# Shaping a minibinder against an HPt domain-containing protein

The starting design was a helical minibinder of 85 residues, and it had no reliably predicted position on its target, an HPt domain-containing protein.

Target sequence, possibly a single domain of the protein: MIEPNLNYIEQLARGDDSIRQTLIQVIKDEFPDEKKEYFECLKTKNSEIIASNVHRIKHKFSILGLETSYNSAVKLEEVLRNNQSNQGLQEEFENTLAAITKYLKTI

Starting binder: GDDDREELKKLAKELQAVIEEAEEEEEEDEEEDEEDEELLQNFKELEKLIEEILKSPGPISPETVPILGYFADKFEEKRRRRLRS

The predicted pose of the binder on its target:
């Protein structure tokens, strides 16, 4: 199951609630646009452009404690940079985007 | 290693410069825009976090530099958009 969490953000904030909220707010403010840009990039059918988008977004997987999803995104990025495609990896990446979208509404 | 600490020091200096520049803009308007105040506070909090990490003697997680850089980049993008408005 894809279960985002704040464990890493809380470790980074070191108990400072103001810093924790600031980091959370950055993610909440930026992720919807990054997700939207990913889907717009798919319309280009340009594997390199799509890979660059995946590369940028995968950092949020790491920030939200999604190590398995991060590793799958790395594989998807590699496939795209080799001008190939992988429907399973793309589907997993997009499922992760949806899980993050849902999670961010609860915090 | 030592490279990660140097990258954090460089990032902290960059943030300090942005903070100083924003504070120099400070005073002709006694009413600051609430968004500009929040953005300045964001820069200050991130700079403070980096300084606290640098004071700690332990190893730094390898993802720490990229993640802190990501946050700094987002704050700087927001600042640039507001300056162009």
């Amino acid at each position: 199951m894809i279960e985002p969490n704040l464990n890493y953000i809380e470790q980074l904030a070191r108990g400072d609630d103001s810093i924790r909220q600031t980091l959370i707010q950055v993610i909440k403010d930026e992720f919807p646009d990054e997700k939207k840009e990913y889907f717009e990039c798919l319309k280009t059918k340009n594997s390199e452009i799509i890979a660059s988008n995946v590369h940028r977004i995968k950092h949020k997987f790491s920030i939200l404690g999604l190590e398995t999803s991060y590793n799958s995104a790395v594989k998807l990025e590699e496939v795209l940079r080799n001008n190939q495609s992988n429907q399973g990896l793309q589907e997993e990446f997009e499922n992760t985007l949806a899980a993050i979208t849902k999670y961010l509404k609860t915090i | 290693g030592d490279d990660d600490r140097e990258e954090l020091k460089k990032l902290a200096k960059e943030l300090q410069a942005v903070i100083e520049e924003a504070e120099e803009e400070e005073e002709e308007d006694e009413e600051e825009d609430e968004e500009d105040e929040e953005l300045l506070q964001n820069f200050k909090e991130l700079e403070k976090l980096i300084e606290e990490i640098l004071k700690s003697p332990g190893p730094i997680s390898p993802e720490t530099v990229p993640i802190l850089g990501y946050f700094a980049d987002k704050f700087e993008e927001k600042r640039r958009r507001r300056l162009r408005s």

Every structure and every effect on binding described here was a computed judgment, not a measurement. Each step made one or more mutations in the running best, and these were carried forward only if the variant was predicted to be better. Target residues are labelled as such, and all others belong to the binder.

## Helix 3 and the target's nonpolar surface

Step 1 was F75->L, in helix 3, and this variant was expected to bind more strongly than the starting design. The binder now took up a defined position, with L75 resting against target V26. Leucine is nonpolar like phenylalanine but smaller, so it may have let the helix settle where the ring did not fit. The mutation was kept.

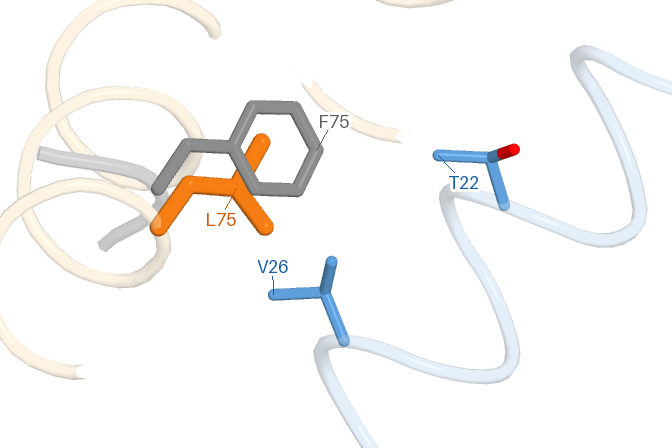
F75->L beside target T22 and V26, with the old side chain in gray, the new one in orange and target residues in blue. Throughout, dashed lines are the polar contacts of just the one model drawn; only those that persist from model to model count as bonds in the text.

Step 2 combined I67->E and K78->E, and with them the predicted affinity fell sharply. I67 had lain against target Y8 and I63, while K78 had formed a salt bridge with target D29. The variant could not be placed reliably. One mutation put a charge on a nonpolar surface and the other set an acid opposite an acid, so either could have been responsible.

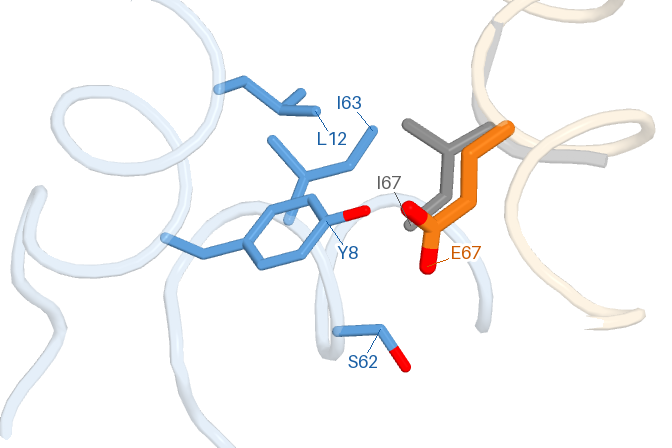
I67->E laid onto the earlier design's pose, with target Y8, L12, S62 and I63.

Given F71->L and R81->Y in step 3, binding was expected to be greatly diminished. F71 had nestled among target L23, V26, I27 and I63, and R81, farther along helix 3, had paired with target E30. No dependable arrangement remained. Leucine probably covered less of the hydrophobic patch, and tyrosine could not supply a positive charge, but the two effects were not separated.

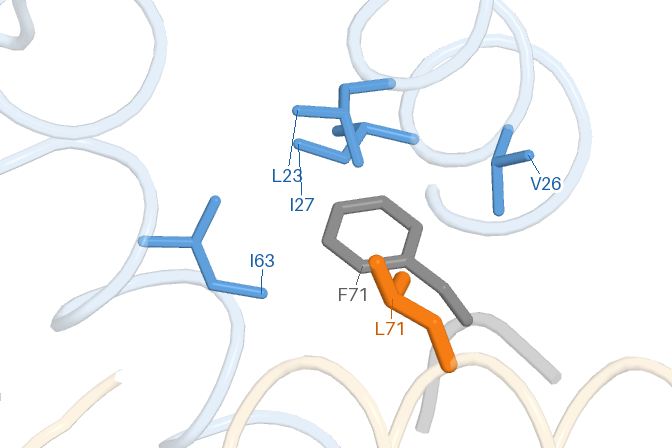
F71->L among target L23, V26, I27 and I63.

## Helices 2 and 3 across the target face

In step 4, the binder bearing E45->Q and I67->F was predicted to hold the target less well than the running best. E45, in helix 2, had hydrogen-bonded to target S18 and touched target T22, though it lay near the like charge of target D16. Glutamine removed that charge, yet the binder's placement became uncertain. The ring at 67 may have been too bulky beside target Y8 and I63, or glutamine may itself have fitted poorly.

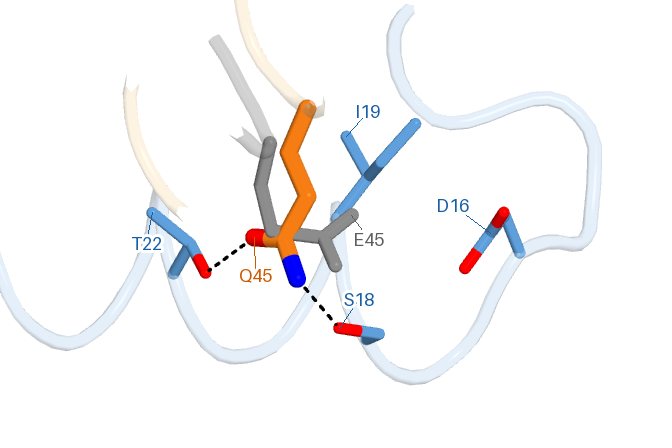
E45->Q near target D16, S18, I19 and T22.

Under K48->R and F71->N, in step 5, modelled affinity dropped steeply. K48 had made a salt bridge from helix 2 to target D16 while leaning on target I19. Arginine preserved the charge, whereas asparagine offered a small polar amide to the hydrophobic patch that F71 had occupied. That made position 71 the likelier reason the binder lost its defined position, although neither mutation was tested alone.

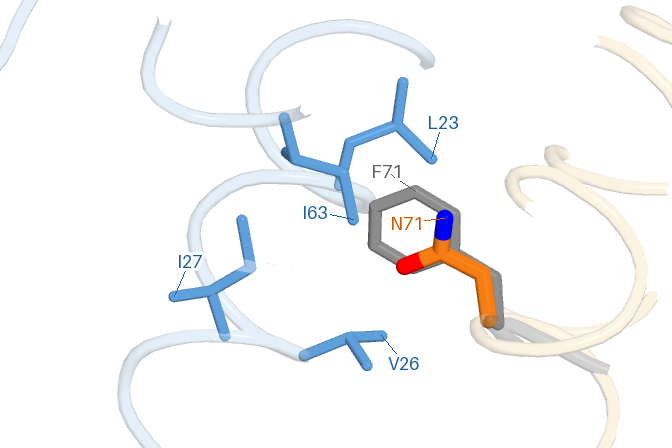
F71->N superimposed on the earlier design's pose, with target L23, V26, I27 and I63.

Step 6 paired E45->Y with L75->W, and binding was expected to be weaker than the running best's. Large aromatic groups replaced the glutamate beside target S18 and T22 and the leucine on target V26, and the predicted complex became unreliable. Crowding by tryptophan would agree with the earlier preference for leucine over phenylalanine, though the tyrosine could also have contributed.

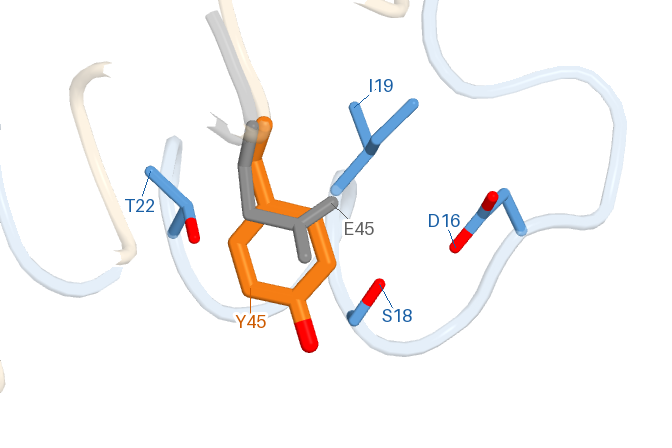
E45->Y laid onto the earlier design's pose, beside target D16, S18, I19 and T22.

With L46->M and L49->M in step 7, the computed affinity fell. Within helix 2, L46 had only grazed target L23, while L49 had sat against target I19 and L23. Both sites stayed nonpolar, but the variant found no clear resting place. The longer, more flexible methionine may have matched this surface less well than branched leucine at one or both sites.

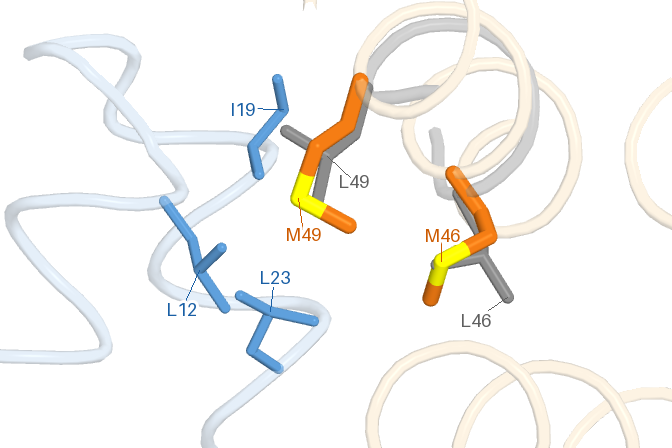
L49->M and L46->M with target L12, I19 and L23.

Step 8 introduced L46->A and R81->H, and the prediction was for much poorer binding. Alanine shortened a side chain that had just reached target L23. Histidine, shorter than arginine and mostly uncharged at neutral pH, was an unlikely substitute in the salt bridge to target E30. The binder's position was again unresolved. Both replacements of R81 had now accompanied large losses, which suggested a useful charge pair without isolating it.

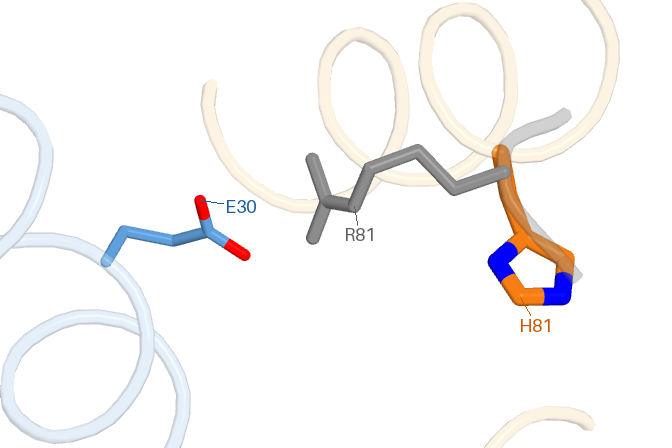
R81->H superimposed on the earlier design's pose, with target E30.

## Around target T22, Y8 and V26

In step 9, the binder bearing E45->N and T64->H was predicted to stick better than the running best, which until then carried only F75->L. N45 hydrogen-bonded to the backbone of target S18 and to target T22, fitted against target I19, and brought no negative charge near target D16. In helix 3, T64 had merely brushed target Y8, whereas H64 lay against it and formed a hydrogen bond. K74 also gained contact with target V26.

Glutamine and tyrosine had removed the charge at 45 too, with different partner mutations, so any benefit from asparagine may also have depended on its short reach. The credit could not be divided, and both mutations were kept.

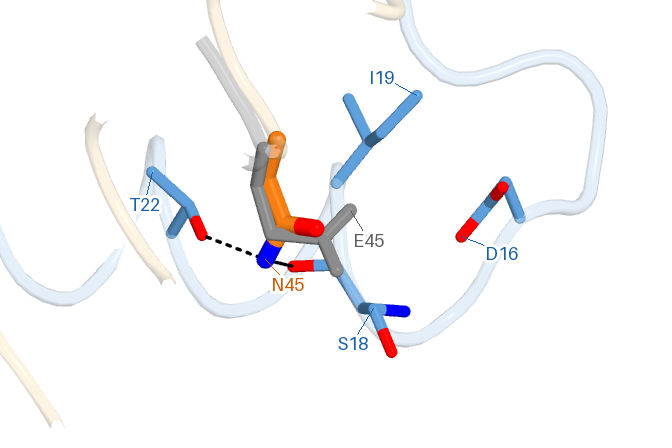
E45->N beside target D16, S18, I19 and T22.

Under F71->L and E77->H, in step 10, predicted affinity went down. E77 had sat near the like charge of target E30, and H77 instead hydrogen-bonded to target R56. L71, however, made no lasting contact with the target, and the binder shifted. L46 reached target T22 and E63 bonded to target Y8 and Q11, but H64 lost its bond to target Y8, and I67 left target Y8 and I63. The new contacts apparently could not make up for the lost hydrophobic packing.

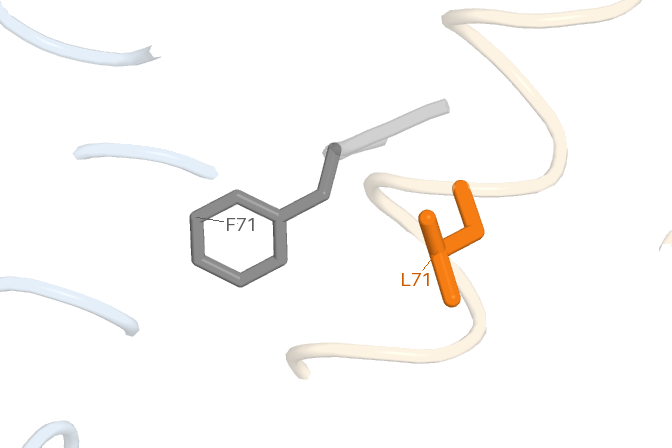
F71->L with the old binder laid onto the new pose and no target residue near enough to draw.

Step 11 tried L46->F with H64->Y, a variant expected to bind far more weakly than the running best. L46 had been at the fringe of target L23, and H64 had both touched and hydrogen-bonded to target Y8. Each replacement was larger, and tyrosine also put its polar group farther out than histidine's. Crowding at either site was plausible, but there was no trustworthy placement to confirm it.

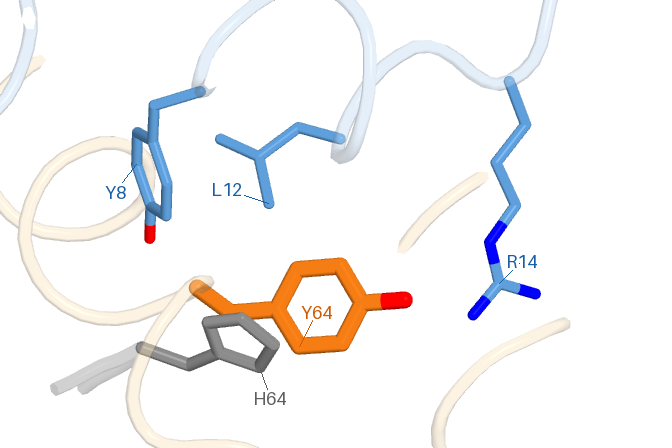
H64->Y laid onto the earlier design's pose, with target Y8, L12 and R14.

With N45->L and L46->F in step 12, modelled affinity fell a long way. L45 touched target I19, T22 and L23 but could not make asparagine's hydrogen bonds, and F46 found no stable partner. The binder moved, gaining a salt bridge from E52 to target R14, a hydrogen bond from E63 to target Q11 and contact between P66 and target S62. Meanwhile N42 left target T22, and Y70 lost its bond to target K60. The missing hydrogen bonds may have mattered, though L46->F was common to this loss and the previous one.

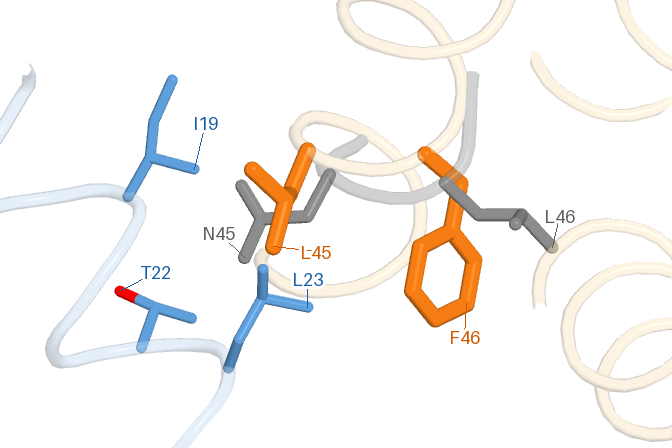
N45->L and L46->F near target I19, T22 and L23, with the old binder laid onto the new pose.

Given L75->I alone in step 13, binding was expected to be severely diminished. Leucine had rested on target V26, and with isoleucine the binder had no well-defined position. The two are the same size, but isoleucine branches closer to the backbone. Together with the phenylalanine and tryptophan results, this suggested that the site needed a particular shape as well as nonpolar character.

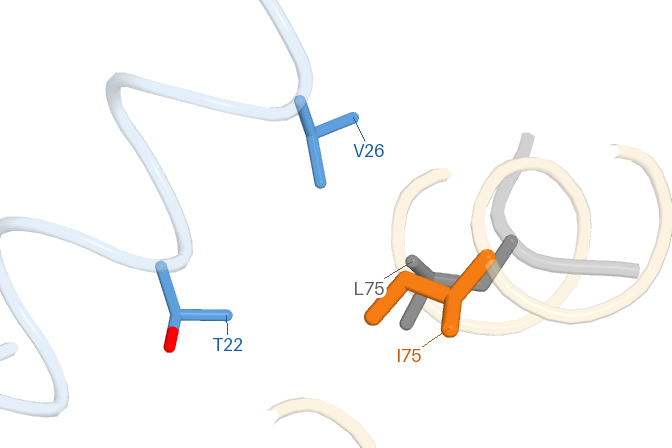
L75->I beside target T22 and V26.

## The rim of the interface and beyond

In step 14, the binder bearing K55->A was predicted to hold the target better than the running best. Neither lysine nor alanine at this helix 2 position made a persistent contact with the target, so the contacts did not explain the gain. Alanine favors helices and might have steadied the binder itself. The mutation was carried forward.

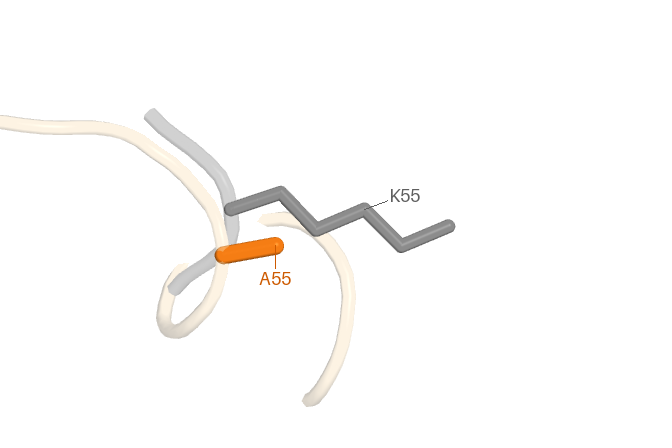
K55->A, with no target residue close enough to be drawn.

Under N42->F, in step 15, computed affinity dropped sharply. N42, in helix 2, had touched target T22 and hydrogen-bonded to it. F42 instead met target L23 and I19 as the binder shifted. E52 moved away from the like charge of target D16, but Y70 lost its hydrogen bond to target E34. The ring seemed to have found nonpolar partners at the expense of the overall fit.

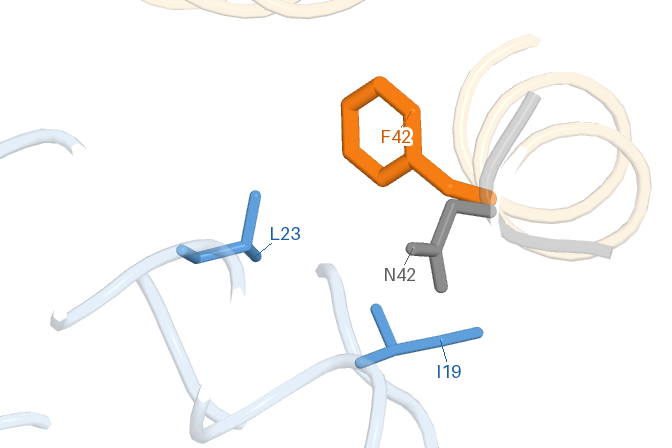
N42->F near target I19 and L23, with the old binder laid onto the new pose.

Step 16 combined G58->E and E63->K, and binding was expected to be stronger than the running best's. Position 58, in a loop, had no consistent target contact before or after. In helix 3, E63 had only skimmed target Y8, whereas K63 lay against it, hydrogen-bonded to target S62 and formed a salt bridge with target E67. Lysine's nonpolar stem and charged tip offered the more obvious explanation, although a contribution from E58 could not be excluded. Both were kept.

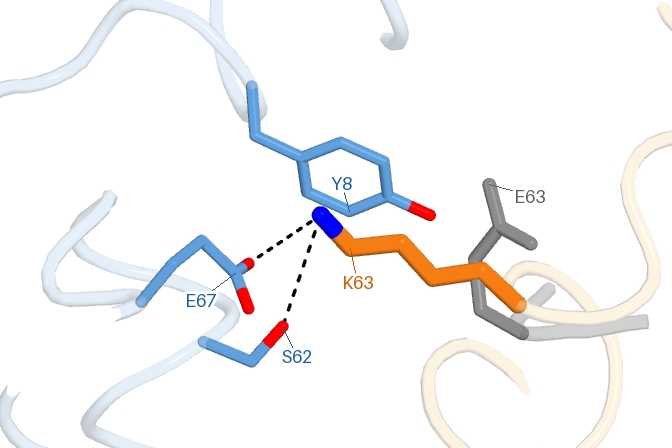
E63->K with target Y8, S62 and E67.

## The whole interface

The best design overall came from step 16 and carried E45->N, K55->A, G58->E, E63->K, T64->H and F75->L. It was predicted to bind far better than the start, with a confidently modelled interface.

Final binder: GDDDREELKKLAKELQAVIEEAEEEEEEDEEEDEEDEELLQNFKNLEKLIEEILASPEPISPKHVPILGYFADKLEEKRRRRLRS

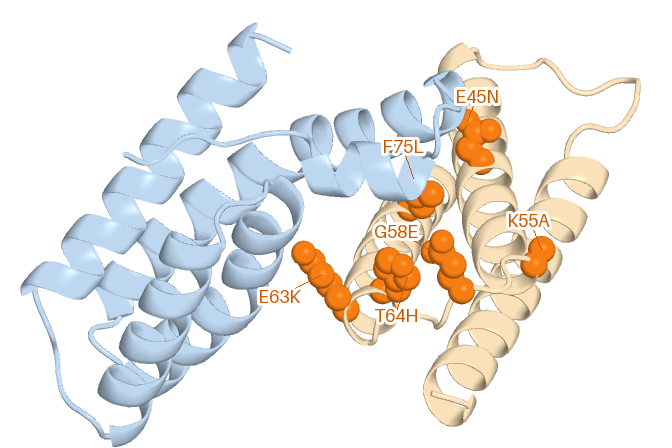
The final complex, with the target in pale blue, the binder in pale orange and side chains that differ from the start as orange spheres.

The predictions favored a closely fitted nonpolar center. This meant phenylalanine at 71 among target L23, V26, I27 and I63, leucine at 75 on target V26, isoleucine at 67 against target Y8 and I63, and leucine at 49 against target L12, I19 and L23.

Around that center they favored hydrogen-bonding side chains: asparagines at 42 and 45 for target T22 and S18, histidine at 64 for target Y8, and the unvaried Y70 for target E34 and K60. Positive side chains met the target's acids, with K48, K63, K74, K78 and R81 pairing with target D16, E67, E34, D29 and E30, respectively.

The clearest things to avoid, each isolated by a single mutation, were phenylalanine or isoleucine at 75 and phenylalanine at 42. Away from the interface, alanine was preferred to lysine at 55. With less certainty, because the mutations came in pairs, the predictions also argued against shrinking F71, adding charge or bulk at 67, replacing L46, and giving up the positive charges at 78 and 81.